The binder covered an exposed β-strand of the bacterial damage-inducible protein CinA, along with part of a neighboring helix. Every structure and binding outcome below was computed, not measured.

Target sequence: MIDLIQEIGDNLKSQNMMISTAESLTGGLLSSKFCEIPGSSEWFAGGMICYKNEIKEMLGVEKSFIETNGVVNCKTAYALAKNIALKFNTEIGVSLTGIAGPSTDLKNTPIGTVHIGFYSEEDSECRKFCFSGTRNQIREKSVKEAINMILNKIK

Starting binder, a 63-residue miniprotein: QLEFDKYELKDGIVTISLYSRKKGKRRITINAPAEHFTEEEKEMVLEFAPEEYKEELKELFNQ

Backbone model:
Amino acid sequence: MIDLIQEIGDNLKSQNMMISTAESLTGGLLSSKFCEIPGSSEWFAGGMICYKNEIKEMLGVEKSFIETNGVVNCKTAYALAKNIALKFNTEIGVSLTGIAGPSTDLKNTPIGTVHIGFYSEEDSECRKFCFSGTRNQIREKSVKEAINMILNKIK
Amino acid sequence: QLEFDKYELKDGIVTISLYSRKKGKRRITINAPAEHFTEEEKEMVLEFAPEEYKEELKELFNQ
Repeated sequence: MIDLIQEIGDNLKSQNMMISTAESLTGGLLSSKFCEIPGSSEWFAGGMICYKNEIKEMLGVEKSFIETNGVVNCKTAYALAKNIALKFNTEIGVSLTGIAGPSTDLKNTPIGTVHIGFYSEEDSECRKFCFSGTRNQIREKSVKEAINMILNKIK
Repeated sequence: QLEFDKYELKDGIVTISLYSRKKGKRRITINAPAEHFTEEEKEMVLEFAPEEYKEELKELFNQ
């Protein structure tokens, strides 16, 4: 894991790019992994823990959309990733939203459903996963796939 | 205007990727068991799937 994060940092530095994060179910775990790397402030700007819906609204997800569609979907993941990048003035934004359990949302979204958003001016992607495991295992798997996704996009 | 990019089935996990060049080069990728696709996701996939995959995908989603 640390080797992949170091590779992310090396690639971002070589391209003069910064990354920011919008984390819901992972609660800052991805950001914390970035901070484990000495010198990560050269490529990681920071992020927001957009845990409650009101914080997602601050990041540009419309309240009416949330009320109709919930927050575990690609449109939310795209908006969070794009808007964190714009807010923090970074070339790349990454978002994670999903259901870690043991409870689920009002739409009865299956536990382990996670959407990961990647935004850059040139390219963007939303990836939907359905992970198994405990609450913390789902959060850890989400971080692992976000790291893989970032690395595949920037290499 | 979505283009079908990838279909893979491995160890019970379906990977399907669709790509739009004109919407800021957006990509949607779903990595999940077939039963976890929503009806909207199934409709989207079948609408844009190449003919060679449509029968297989219909069978996969009709479990």

The binder's third strand paired, backbone to backbone, with the target strand running from D123 to C130. Each step made one edit to the parent, meaning the best design up to that point.

## Step 1: position 31

The first edit was N to Y at position 31, in the pairing strand. The asparagine lay against target F129 and shared a backbone hydrogen bond with target K128. Predicted binding came out stronger than the parent's, and the edit was kept.

The tyrosine retained the K128 bond, added a backbone bond with target C130, and rested on target R127 and F129. Its broad ring probably suited that pair, outweighing the loss of binder K25's bond with target S124 and binder T29's contact with R127.

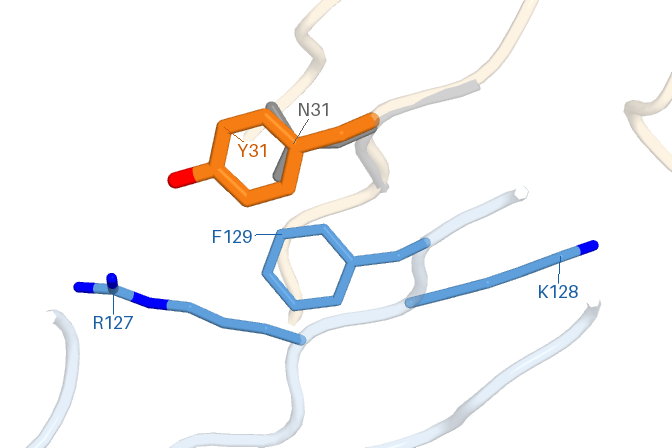
N to Y at position 31, with the old side chain gray, the new one orange, and target R127, K128 and F129 blue. These views use one predicted model apiece and draw its polar contacts as dashes; the text follows the consensus of the predictions, so the two can differ.

## Step 2: position 27

Next came R to H at position 27. This strand arginine bonded with the backbone of target S124 and C126, hydrogen-bonded to Y78, leaned on E125 and sat near the like-charged K153. The variant was predicted to grip more loosely than the parent and was dropped.

Histidine kept the strand contacts but lost the Y78 bond, while binder K25 gained bonds with target E122 and S124. These changes did not clearly explain the decline.

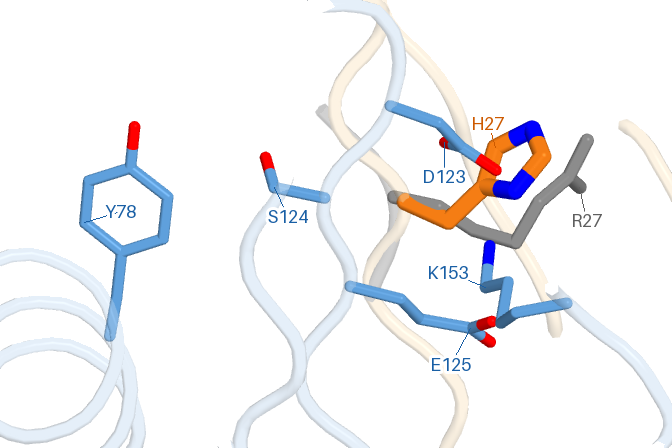
R to H at position 27, near target Y78, E125 and K153.

## Step 3: position 41

The edit E to V at position 41 replaced a glutamate in the binder's first helix that lay against target K128 and formed a salt bridge with it. Modelled binding moved sharply downward.

No reliable binding arrangement emerged. Valine is short and uncharged, so losing the ion pair was a likely cause.

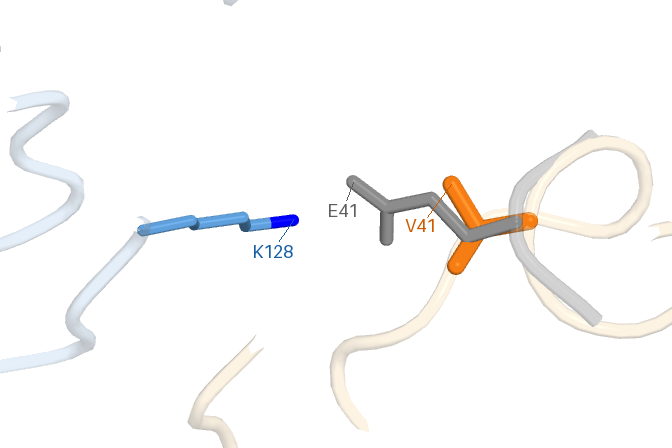
E to V at position 41, overlaid on the parent's pose beside target K128.

## Step 4: position 24

With G to N at position 24, a side chain was added to a loop that only grazed target S124. The variant was computed to be about as good a binder as the parent, which stayed in place.

Asparagine merely brushed target D123 and S124, apparently too lightly to matter.

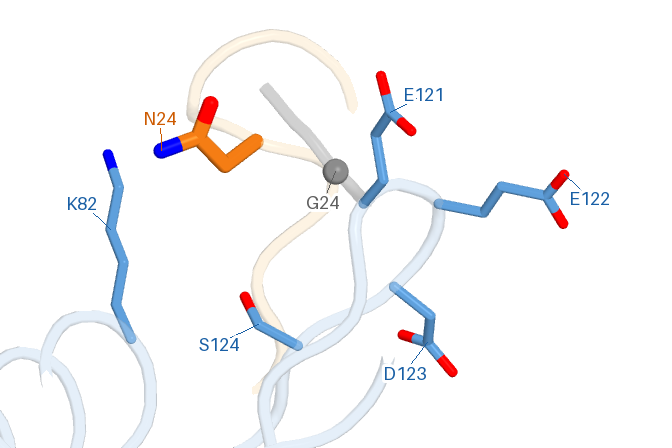
G to N at position 24, near target D123 and S124.

## Step 5: position 36

The edit H to V at position 36 changed a loop residue that touched target C130 and made a backbone-mediated hydrogen bond to K128. Binding was predicted to be roughly maintained, and the parent stood.

Valine still touched C130 but lacked the hydrogen bond, suggesting that this bond contributed little.

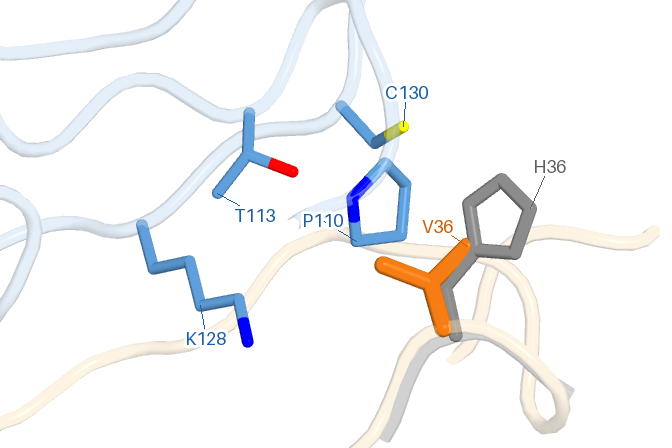
H to V at position 36, near target K128 and C130.

## Step 6: position 41

The edit E to Q at position 41 swapped target K128's salt-bridge partner for its amide counterpart. Predicted binding came out far weaker than the parent's.

The complex could not be modelled confidently. Because glutamine nearly matches glutamate in shape, the comparison pointed to charge as the missing ingredient.

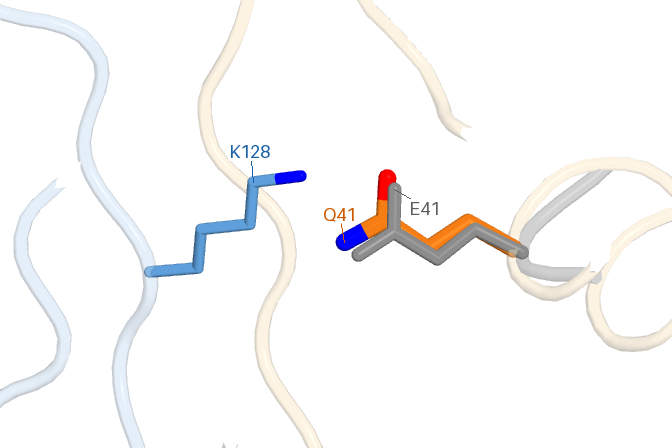
E to Q at position 41, overlaid on the parent's pose beside target K128.

## Step 7: position 41

Then E to K at position 41 reversed the charge paired with target K128. The expected grip was much looser than the parent's.

No dependable pose was found. In the original arrangement, the two lysines would probably have repelled each other.

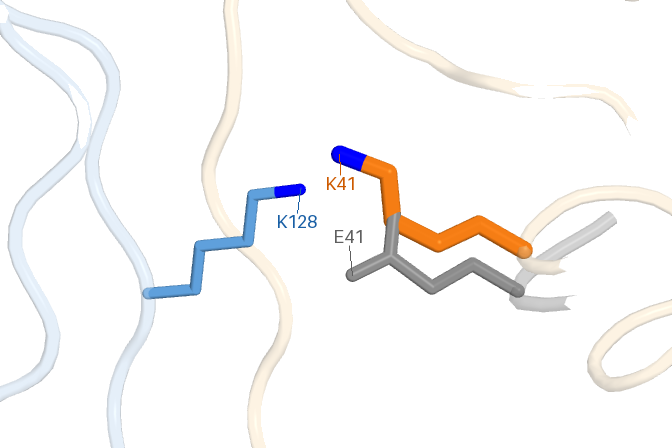
E to K at position 41, overlaid on the parent's pose beside target K128.

## Step 8: position 41

The edit E to Y at position 41 put an aromatic ring where the glutamate met target K128. Per the model, binding fell steeply.

The binder's placement became uncertain. Rings can attract lysine's positive charge, but that apparently could not replace a salt bridge here.

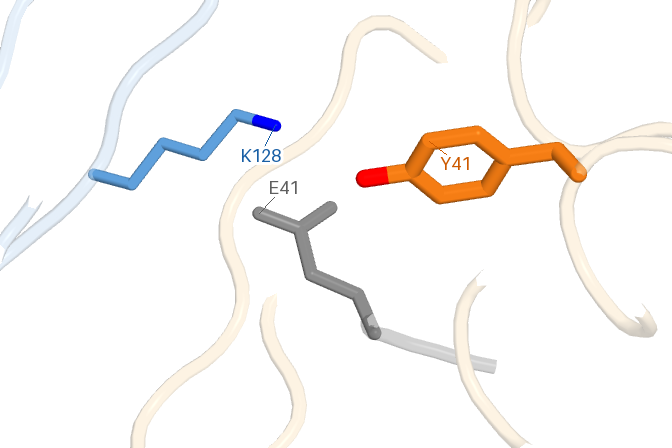
E to Y at position 41, overlaid on the parent's pose beside target K128.

## Step 9: position 26

The edit R to K at position 26 altered a loop residue resting on target Y78. By the model's reckoning, the variant roughly equalled the parent, and it was not adopted.

Lysine rested on Y78 too, so either long, positive side chain seemed to serve.

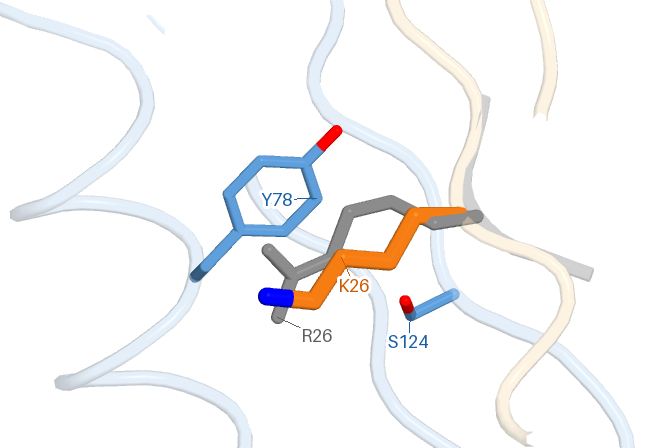
R to K at position 26, near target Y78 and S124.

## Step 10: position 30

The edit I to Q at position 30 replaced a strand residue nestled against target K128. Predicted binding was greatly reduced.

Glutamine still touched K128, so no lost contact explained the drop. Isoleucine may have better suited the lysine's hydrocarbon stem, and its branched shape also favors β-strands.

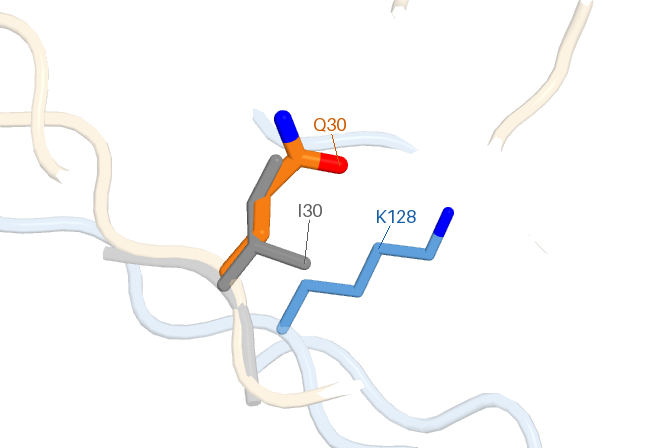
I to Q at position 30, beside target K128.

## Step 11: position 30

With I to W at position 30, a much larger hydrophobic residue took the isoleucine's place against target K128. Computed binding came out weaker than the parent's, though less severely than with glutamine.

Tryptophan kept the contact, and binder H36 newly touched target P110. The position seemed to reward a compact shape as well as hydrophobicity.

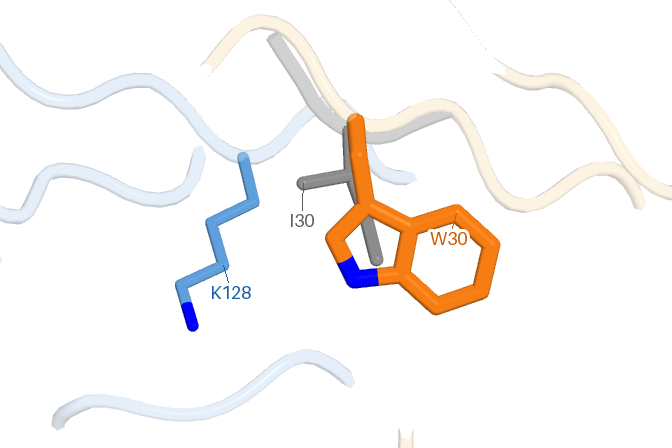
I to W at position 30, beside target K128.

## Step 12: position 27

The edit R to Q at position 27 neutralized the residue that bonded to target Y78, leaned on E125 and lay near K153. The predicted grip was about as tight as the parent's, so arginine stayed.

Glutamine preserved the strand contacts, and binder K25 regained its bond with target S124. Like histidine, glutamine lost the Y78 bond, so that loss alone could not account for step 2.

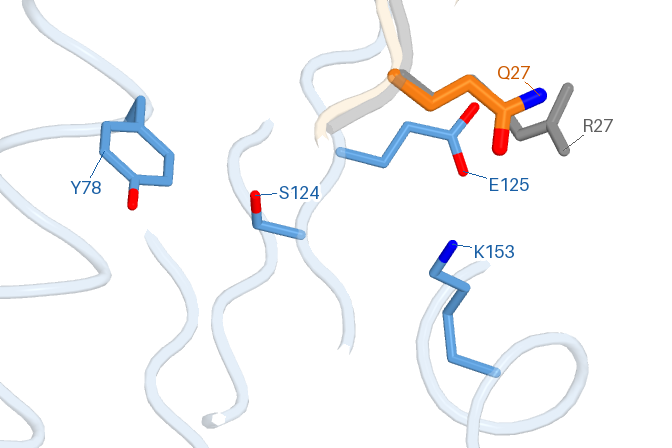
R to Q at position 27, near target Y78, E125 and K153.

## Step 13: position 25

The edit K to Q at position 25 changed a loop residue that only skimmed target E122, D123 and S124. Modelled binding moved neither clearly up nor down, and the parent remained.

Glutamine formed backbone hydrogen bonds with S124, but extra polar contact at this edge apparently bought little.

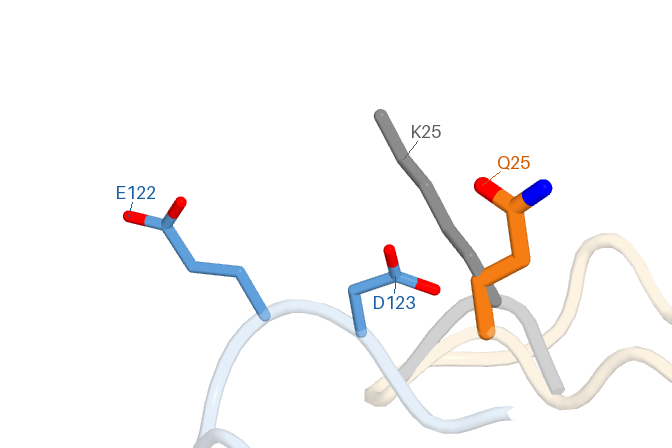
K to Q at position 25, near target E122 and D123.

## Step 14: position 33

The edit P to K at position 33 replaced a loop proline in faint contact with target C130. The variant was predicted to bind about as well as the parent and was set aside.

Lysine found no lasting partner, while binder H36 reached target P110. The proline probably had little contact to lose.

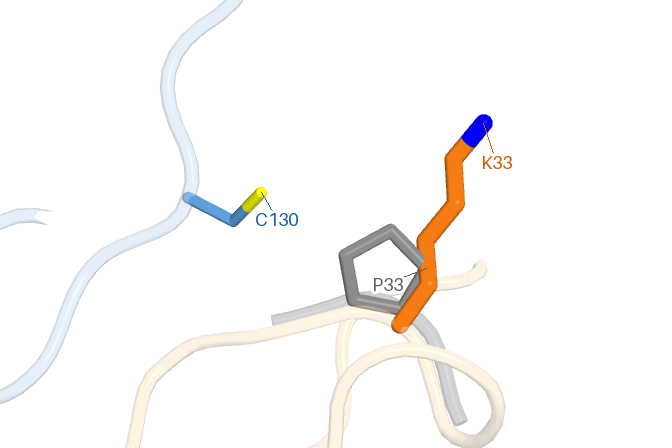
P to K at position 33, near target C130.

## Step 15: position 31

The edit Y to R at position 31 replaced the ring lying across target R127 and F129. Binding was predicted to be sharply reduced.

Arginine kept only the backbone bond with target K128, losing the C130 bond and both side-chain contacts. Its charge probably disfavored sitting beside R127. Contacts gained by binder T29 and H36, with target R127 and P110 respectively, did not compensate.

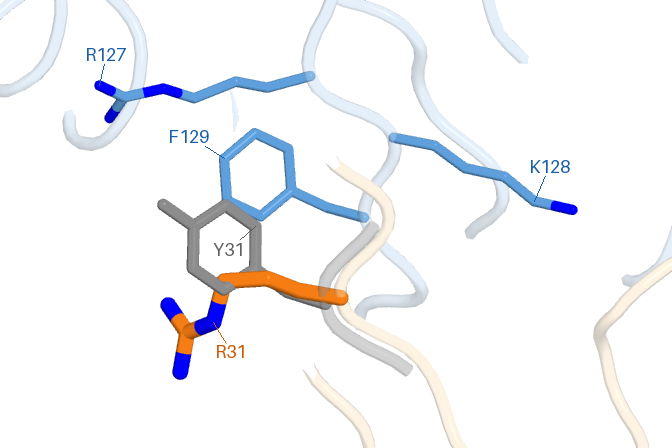
Y to R at position 31, near target R127, K128 and F129.

## Step 16: position 6

The edit K to M at position 6 lay in the binder's first strand, where the lysine had no consistent target contact. Computed binding came out about equal to the parent's, and lysine was retained.

Methionine made no lasting contact either, which likely explained the indifference.

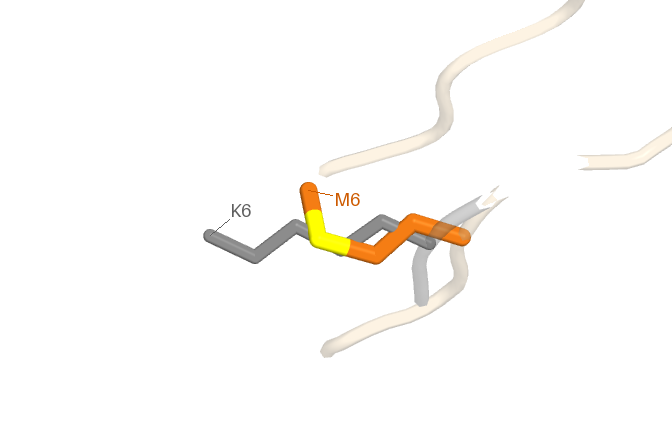
K to M at position 6, with no target residue close enough to draw.

## Step 17: position 41

With E to R at position 41, a long, positive side chain replaced the acid bridged to target K128. The variant was predicted to hold on far more loosely than the parent.

Again there was no trustworthy pose. All five replacements lacked a negative charge, supporting the inference that the salt bridge anchored the binder.

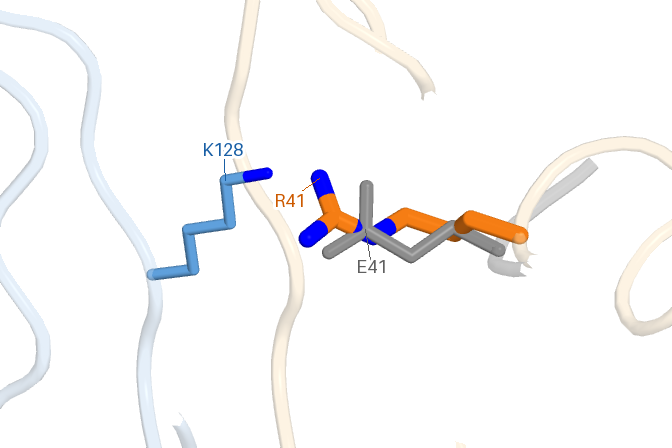
E to R at position 41, overlaid on the parent's pose beside target K128.

## Step 18: position 25

The edit K to I at position 25 made a hydrophobic residue of the lysine that skimmed target E122 to S124. Per the model, binding moved upward, and this variant became the parent.

Isoleucine settled against C74 and Y78 on the target's helix. Binder R26 left Y78 for target D123 and bonded with the S124 backbone, while binder G24 also bonded to S124. Since glutamine's bonds to S124 had not helped, covering the nonpolar helix patch was the likelier source of the gain.

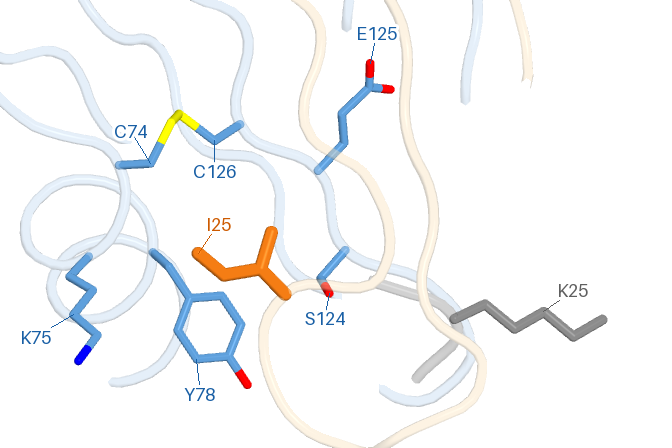
K to I at position 25, with the earlier binder overlaid on the variant's pose, near target C74, Y78 and S124.

## Step 19: position 29

The edit T to W at position 29 replaced a strand threonine that hydrogen-bonded to target E125 and paired with the backbone of C126 and K128. By the model's reckoning, the variant was a weaker binder than the parent, and it was dropped.

Tryptophan kept the pairing and lay on target E125 and R127, but lost the E125 hydrogen bond. Binder R26 also left target D123, and binder R27 was no longer near target K153. Added bulk apparently could not replace a well-placed hydroxyl.

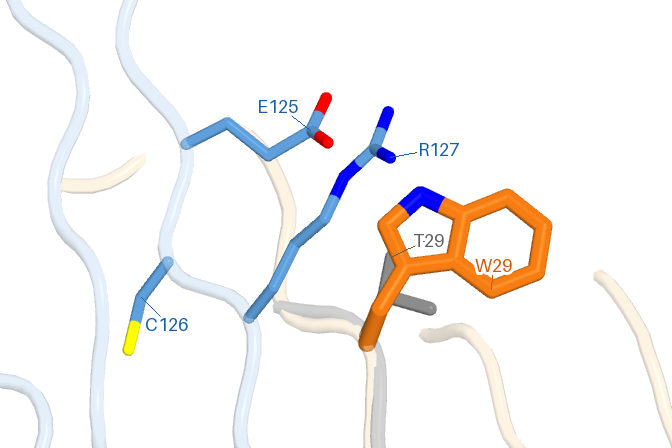
T to W at position 29, near target E125, C126 and R127.

## What the predictions favored

The best design came from step 18 and carried N to Y at position 31 and K to I at position 25. Its interface was modelled confidently, and its predicted binding was far stronger than the starting binder's.

Final sequence: QLEFDKYELKDGIVTISLYSRKKGIRRITIYAPAEHFTEEEKEMVLEFAPEEYKEELKELFNQ

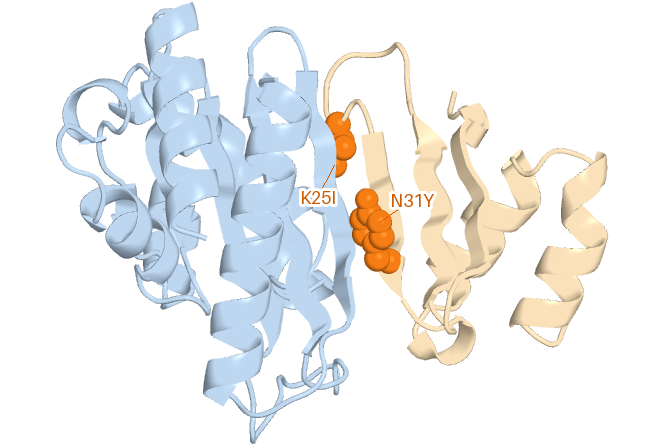
The final complex, with the target pale blue, the binder pale orange and the changed side chains as orange spheres.

The predictions favored a binder paired along the target's strand through positions 26, 27, 29 and 31. Target K128 was best met by glutamate at binder position 41 and a compact hydrophobic residue at 30. Position 31 favored an aromatic ring over target R127 and F129, position 25 a hydrophobic side chain against target C74 and Y78, and position 29 a small hydrogen-bonding partner for target E125.

Binder positions 6, 24, 26, 33 and 36 tolerated the replacements tried, and 27 accepted glutamine. The changes to avoid were loss of the negative charge at 41, arginine at 31, glutamine at 30, histidine at 27, and tryptophan at 29 or 30.